# Substitutions in a nanobody against a Pseudokineococcus Asp23/Gls24 protein

The nanobody covered a glycine-rich loop and the neighboring strands of its target, an Asp23/Gls24 family envelope stress response protein from Pseudokineococcus. Nothing was measured at the bench; all structures and effects on binding were a model's predictions.

Target sequence: MTAAPAGEPRPGTAPVREAPVEEPTDADRVRAAVLAAPGVVDLHGGPLGEVGTYLPGRRVAGVRLGDGSRPTEVHVVASTAAPLAQTAAAVHAALAPLAALTGPVHVVVGDVAPPGGSVG

Starting nanobody: QVQLVESGGRLVQTGGSLRLSCAASGDIFRINAMGWFRQAPGKEREFVAAIYWDGGNAYYADSVAGRFTISRDNAKNTVALQMNSLKPEDTAIYYCAANLRGSYSGKLLYWGQGTQVTVSS

Here is the predicted structure of the unmutated complex.
């Protein structure tokens, strides 16, 4: 369905659905904060891809929200350009405003990548 | 590339124990993590346990936590899954899986061919 040209509102298809446009979930907010932290190249999906939050039609890799009985786990790919302790501290700082949503946070460096990274 | 060979699957009674082993060969120095998935008939493959190669941190699915233990062999190219207090719902083909350094962001894993575990009532 194209909307770029305003000439046809939608190609001869079903009416506009009332389904909501996705709001950022708690996991999306955590992902965004982690990716903004200095020294983080990407989220890491855990040792075999099992760390993540499953959402309808998609997955937030590397974020497993805590539930009061366990901490929120965040797995990252860290840049080799900074000390790992500095990167871990930056992630904790980036998540501090979200503490009500995350509770205690464990940061795991699952892999490293060079600056300008070749991590695919 | 990495090749994985599982062994140890067999028939056991409910409440019994079983140890699975997975030997890795090939590009083993690039391994970042190894572990296990399982697939029961008619179900999707599900995560069981994983261990990071360096540091040895282990992770478990909730359904097996406290009953299963994943460990590395002294040879560093073999991973074992000790399964205790087995239940009929643990019946599945168990697959060894490995991830390599630098390639893990939801990309392809390397897989073994699987070993059958059957837990009878």
């Amino acid at each position: 369905m194209t909307a770029a040209p305003a000439g046809e509102p939608r190609p001869g298809t079903a009416p506009v659905r009332e389904a909501p446009v996705e709001e950022p979930t708690d996991a999306d907010r955590v992902r965004a904060a982690v990716l903004a932290a200095p020294g983080v190249v990407d989220l890491h999906g855990g040792p075999l891809g099992e760390v993540g939050t499953y959402l309808p039609g998609r997955r937030v890799a590397g974020v497993r929200l805590g539930d009061g009985s366990r901490p929120t786990e965040v797995h990252v790919v860290a840049s080799t350009a900074a000390p790992l302790a500095q990167t871990a501290a930056a992630v904790h700082a980036a998540l501090a405003p979200l503490a009500a949503l995350t509770g205690p946070v464990h940061v795991v460096v699952g892999d490293v990548a060079p600056p300008g990274g070749s991590v695919g | 590339q990495v090749q994985l060979v599982e062994s140890g699957g067999r028939l056991v009674q409910t409440g019994g124990s079983l140890r699975l082993s997975c030997a890795a060969s090939g590009d083993i120095f690039r391994i970042n993590a190894m572990g296990w998935f399982r697939q029961a008939p008619g179900k999707e493959r599900e995560f069981v346990a994983a261990i990071y190669w360096d540091g040895g941190n282990a992770y478990y699915a909730d359904s097996v936590a406290g009953r299963f233990t994943i460990s590395r062999d002294n040879a560093k190219n073999t991973v074992a899954l000790q399964m205790n207090s087995l239940k009929p719902e643990d019946t599945a083909i168990y697959y060894c899986a490995a991830n390599l350094r630098g390639s893990y962001s939801g990309k392809l894993l390397y897989w073994g061919q699987g070993t059958q575990v059957t837990v009878s009532s």

Numbering runs sequentially along each chain, without an antibody scheme. Initially, binder Ala33, Ala50, Tyr52 and Tyr59 surrounded Pro47 of the target loop, while binder Phe37, Ala50 and Leu109 met the adjacent Leu48. Both tyrosines also reached the target's strands.

## N99E

N99E was superior to the starting design by the score and became the running best. In CDR3, Asn99 had only grazed target Pro47 and Leu48. The longer glutamate lay against Leu48 and hydrogen-bonded to its backbone and to target His44, suggesting that it had the reach to use these polar groups. Binder Tyr52 also gained a hydrogen bond to His44.

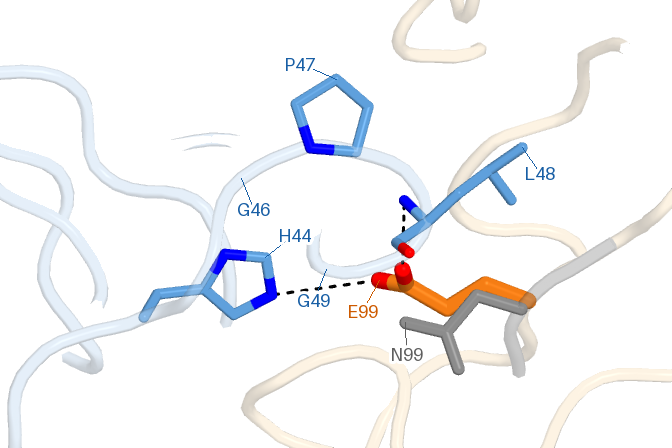
N99E beside target His44, Pro47 and Leu48, with the old side chain gray, the new one orange and target residues blue. The close-ups each come from a single predicted structure, whose polar contacts are dashed; the discussion ignores those that don't recur across predictions.

## Y104F

Y104F came out about level by the score, so tyrosine stayed. This CDR3 residue had touched target Val77 and Ala113 and bonded to His44 through its own backbone. Phenylalanine, lacking the hydroxyl, met target Gly120 instead, an apparently even trade.

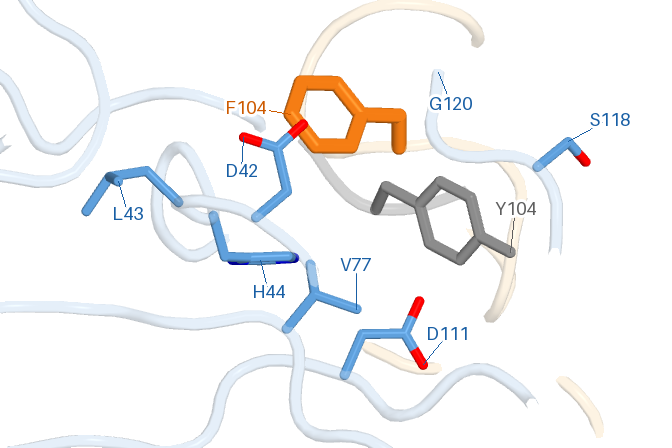
Y104F with target His44, Val77 and Gly120.

## Y59I/Y104R

The calculation favored Y59I/Y104R, and both substitutions were carried forward. In CDR2, isoleucine kept tyrosine's contacts with target Pro47, Val51, Glu73 and His75 while giving up hydrogen bonds to the last two. Arg104 exchanged its predecessor's contacts for target Gly120, and binder Asn57 gained a hydrogen bond to target His106. Nonpolar packing seemed sufficient at 59, though neither substitution could be credited alone.

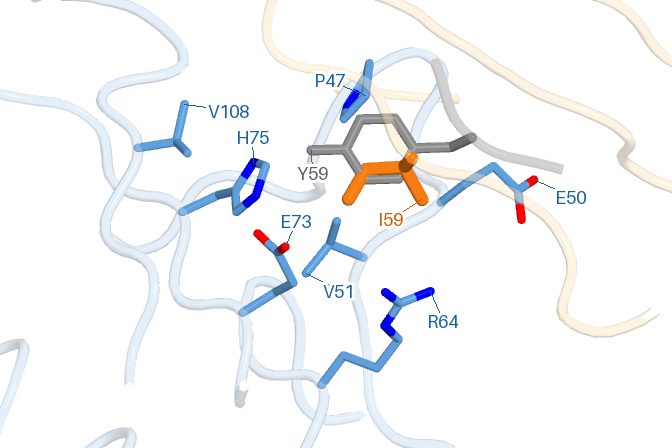
Y59I among target Pro47, Val51, Glu73 and His75.

## D54I/E99L/L100A/S105G

The mutant D54I/E99L/L100A/S105G was inferior to the running best by the score. Ile54 in CDR2 reached target Asp111 and Val112, and position 100 stayed off the interface. However, Leu99 lost the hydrogen bond to target Leu48, and Gly105 lost serine's bonds to the backbone of target Gly46 and Gly49. Loosening CDR3 from the loop probably outweighed the new packing.

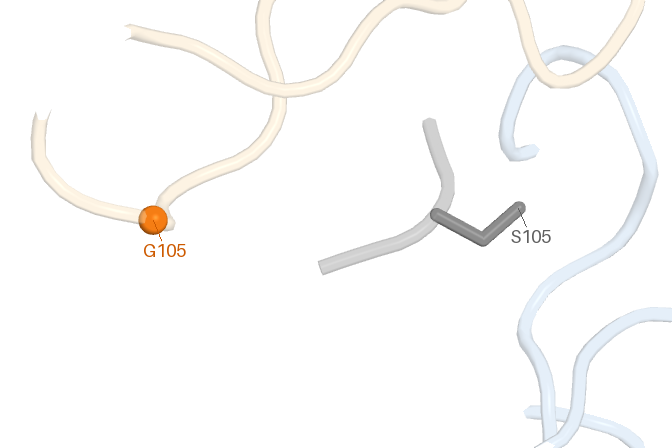
S105G, with the old binder laid onto the new pose and no target residue near enough to draw.

## N57Q/G102K

N57Q/G102K was disfavored by the calculation. Gln57 in CDR2 still touched target Val108 but no longer bonded to His106, while Lys102 in CDR3 lost glycine's backbone hydrogen bond to target Asp111. Binder Ser105 lost its hydrogen bonds too, so CDR3 may have changed shape.

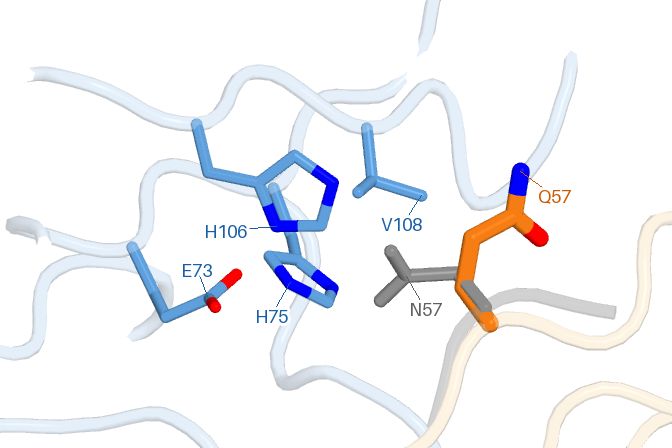
N57Q near target His106 and Val108.

## A50T

By the score, A50T was far inferior. Ala50 in CDR2 had rested against target Pro47 and Leu48, and the mutant could not be placed reliably. A branched, partly polar side chain was probably too much for that snug space.

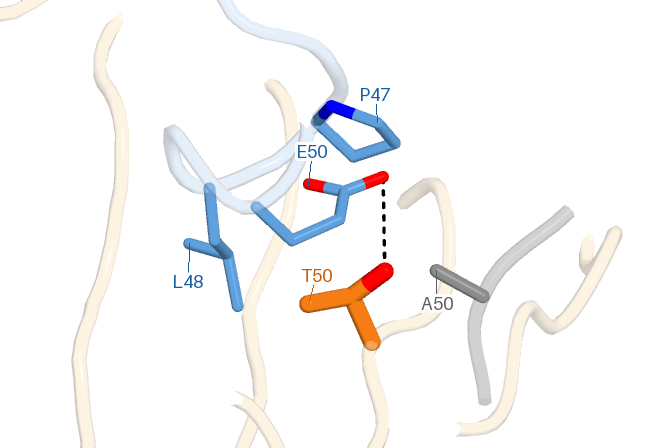
A50T with target Pro47, Leu48 and Glu50.

## G35S/Y52L/G102Y/G106D

The calculation strongly disfavored G35S/Y52L/G102Y/G106D and found no dependable binding arrangement. Leucine could not reproduce the hydrogen bonds from CDR2 Tyr52 to target His44 and His75. The other substitutions added side chains where glycines had approached the target: 35 and 106 near its Leu48, and 102 at its Asp111. Lost bonds and crowding were both plausible causes.

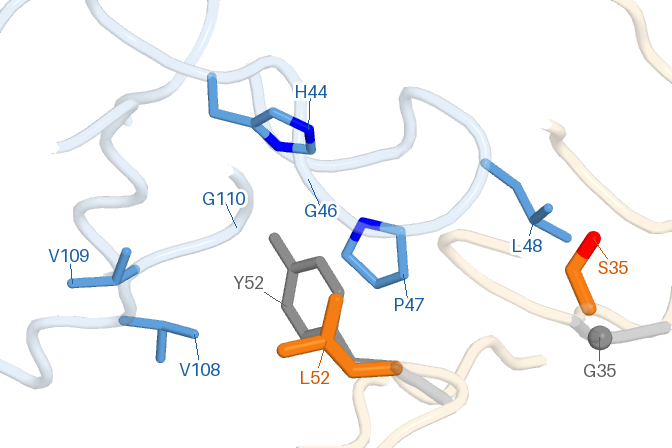
Y52L and G35S laid onto the earlier design's pose, near target His44, Pro47 and Leu48.

## W53L/D54I/A98S/S105G

W53L/D54I/A98S/S105G proved superior by the score and became the running best. CDR2 positions 53 and 54 had no lasting target contact before or after, and CDR3 position 98 still only brushed target Leu48. Gly105 replaced serine's loop contacts with a bond from its own backbone to target His44.

Nearby, binder Arg101 and Arg104 formed salt bridges with target Asp111 and Asp42, respectively, and Arg104 made a main-chain hydrogen bond with target Gly45. Glycine's flexibility may have helped CDR3 settle, but no substitution was isolated, and D54I and S105G had also appeared in an inferior mutant.

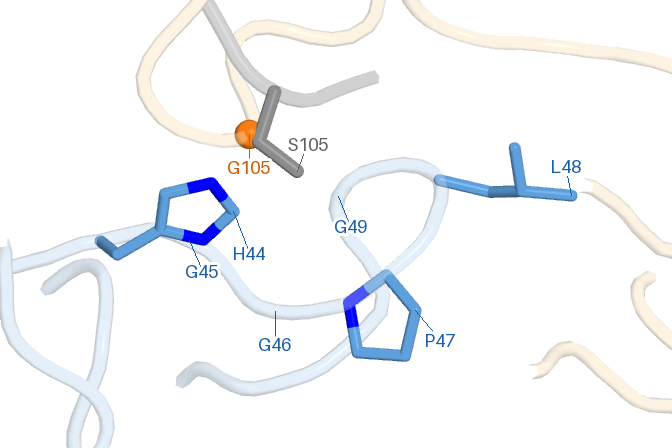
S105G alongside target His44, Gly45, Gly46 and Gly49.

## N57Y/E99I/R104Y/G105Q

N57Y/E99I/R104Y/G105Q was heavily disfavored by the calculation. Tyr57 added hydrogen bonds to target Glu73 and His106, and Gln105 bonded to target Asp42 in place of His44. Yet Ile99 kept only its packing against target Leu48, and both CDR3 arginine salt bridges disappeared. Broader aromatic contact at 57 and 104 apparently could not compensate.

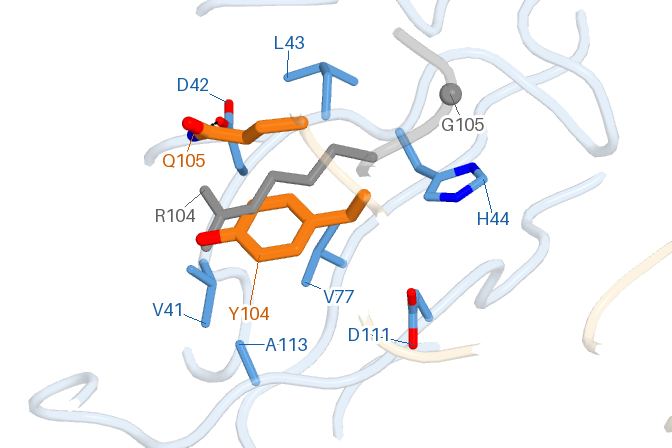
R104Y and G105Q with target Asp42, His44, Val77 and Asp111.

## A50P

The substitution A50P was far inferior by the score. Proline retained alanine's contacts with target Pro47 and Leu48 and added Glu50, so the contacts did not explain the result. Its ring and missing amide hydrogen may have strained the binder's strand.

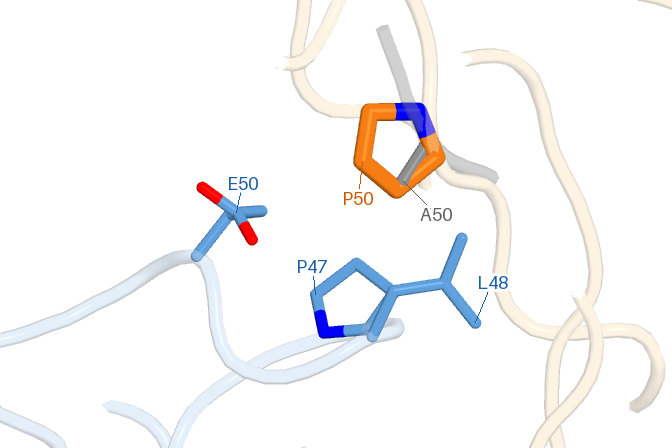
A50P next to target Pro47, Leu48 and Glu50.

## G35S

On its own, G35S was strongly disfavored by the calculation. This CDR1 position only skimmed the target loop with either residue, but the nanobody shifted, separating binder Ala50 from target Leu48 and binder Phe47 from target Glu50. Glycine's contribution was probably the room it left.

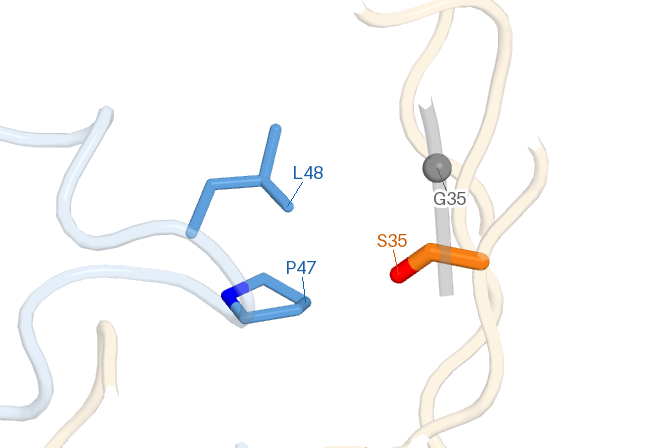
G35S near target Pro47 and Leu48.

## L100A/L108K

The score marked L100A/L108K as far inferior. Neither CDR3 position held a stable target contact before or after. Nevertheless, the binder moved, and its Asn32 and Glu99 lost hydrogen bonds to the backbone of target Gly110 and Leu48, respectively. One or both leucines may have supported the shape of CDR3.

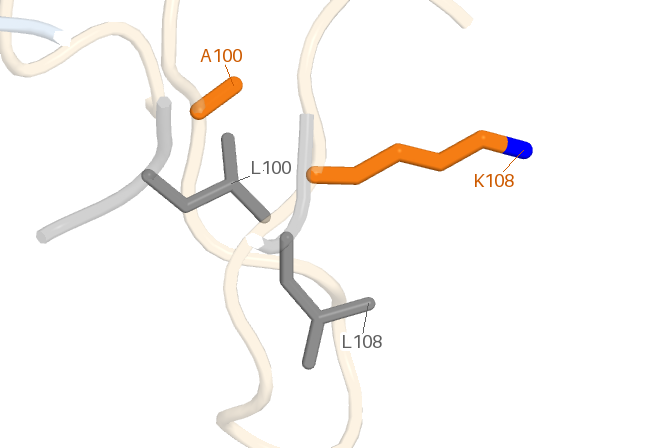
L100A and L108K, with no target residue close enough to show.

## Y52R/R104F

Y52R/R104F was sharply disfavored by the calculation, leaving no trustworthy pose. It removed both the tyrosine spanning the target's loop and strands and the arginine paired with target Asp42. Arginine is a poor mimic of an aromatic ring and phenylalanine cannot form a salt bridge, so either could have contributed.

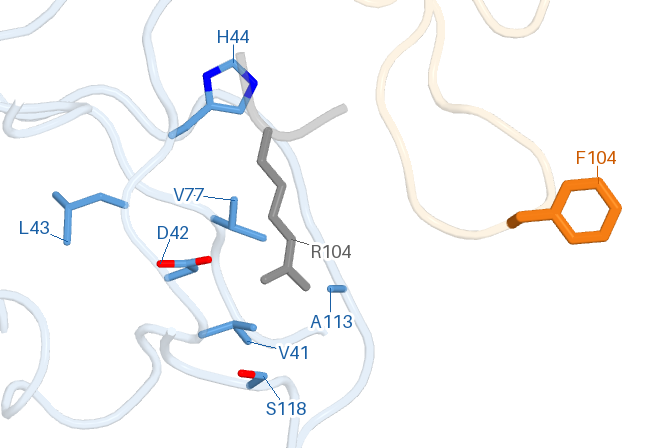
R104F laid onto the earlier design's pose, near target Asp42, His44 and Val77.

## R30S/N57S/E99L/K107S

Against the running best, R30S/N57S/E99L/K107S was much inferior by the score. Position 30 in CDR1 stayed out of contact, and Ser57 kept little of asparagine's packing against target Val108. Leu99 lost the hydrogen bonds to target His44 and Leu48, while Ser107 in CDR3 gave up lysine's salt bridge to target Glu50. These polar losses seemed the likeliest explanation.

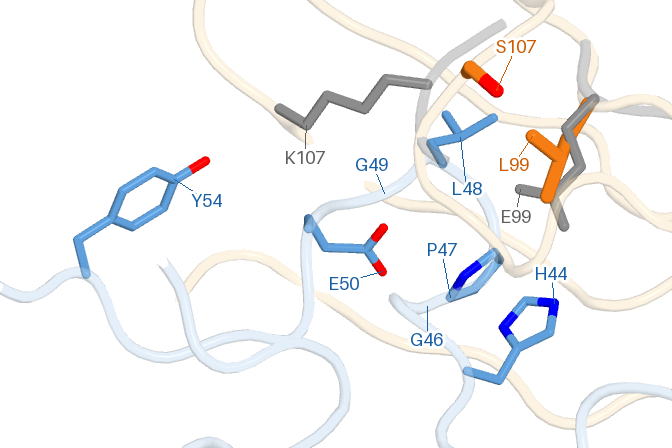
E99L and K107S with target His44, Leu48 and Glu50.

## I59N

The calculation disfavored I59N. Asparagine traded isoleucine's packing against target Pro47, Val51 and His75 for a hydrogen bond to target Glu50, and binder Glu99 lost its bond to target Leu48. Since tyrosine had also covered this patch, nonpolar surface appeared to be what position 59 needed.

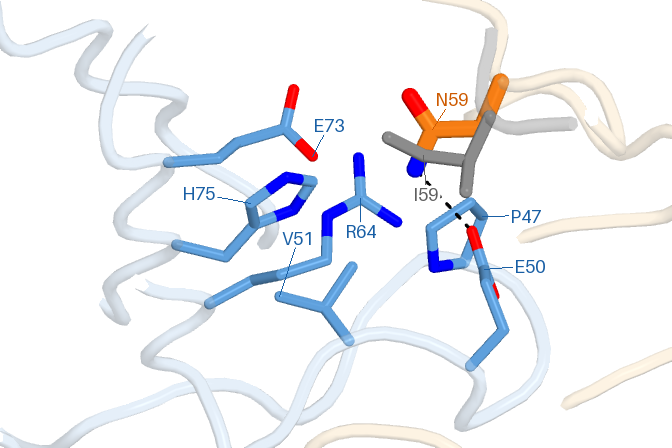
I59N among target Pro47, Glu50, Val51 and His75.

## A33F/Y52H/A97W/E99S

A33F/Y52H/A97W/E99S was far inferior by the score, and its placement was uncertain. Large rings replaced CDR1 Ala33, against target Pro47, and CDR3 Ala97, at the edge of target Leu48. Positions 52 and 99, both previously bonded to target His44, became shorter. Crowding and lost reach may both have mattered.

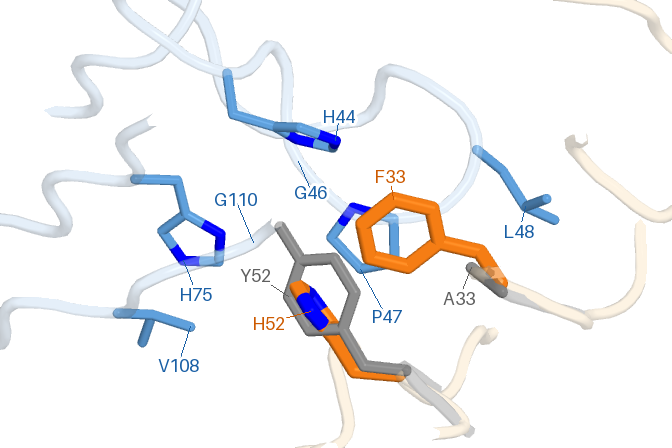
Y52H and A33F laid onto the earlier design's pose, near target His44, Pro47 and His75.

## The final design and what the predictions favored

The overall best carried W53L/D54I/Y59I/A98S/N99E/Y104R/S105G. It was far superior to the start by the score, with a confidently predicted interface.

Final nanobody: QVQLVESGGRLVQTGGSLRLSCAASGDIFRINAMGWFRQAPGKEREFVAAIYLIGGNAIYADSVAGRFTISRDNAKNTVALQMNSLKPEDTAIYYCASELRGSRGGKLLYWGQGTQVTVSS

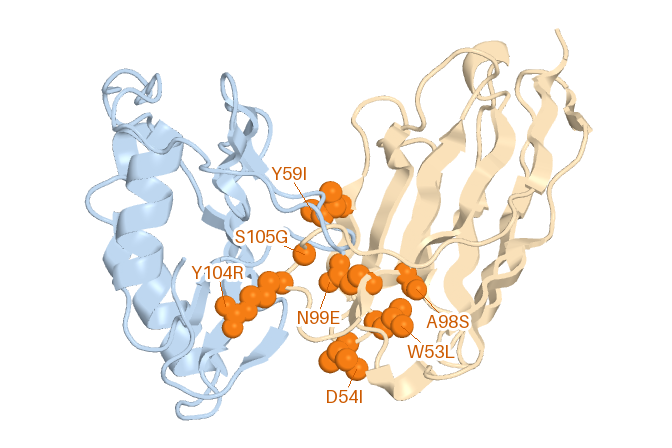
The whole final complex, with the target pale blue, the binder pale orange and side chains that differ from the start as orange spheres.

The predictions favored a close fit around target Pro47 and Leu48: small binder residues at 33, 35 and 50, bordered by hydrophobic Phe37, Ile59 and Leu109. Binder Tyr52 supplied a ring and hydroxyl between target His44 and His75, while Glu99 supplied a long hydrogen-bond acceptor for His44 and the loop backbone. Around this center, the preferred design paired positive binder residues Arg101, Arg104 and Lys107 with target Asp111, Asp42 and Glu50, and binder Asp62 with target Arg70. Its glycines at 102 and 105 bonded through their backbones.

Single substitutions argued against serine at binder position 35, threonine or proline at 50, and asparagine at 59. With less certainty, because the changes came in groups, the predictions also favored keeping Tyr52, the CDR3 charges and the leucines at 100 and 108, and avoiding hydrophobic replacements for Glu99.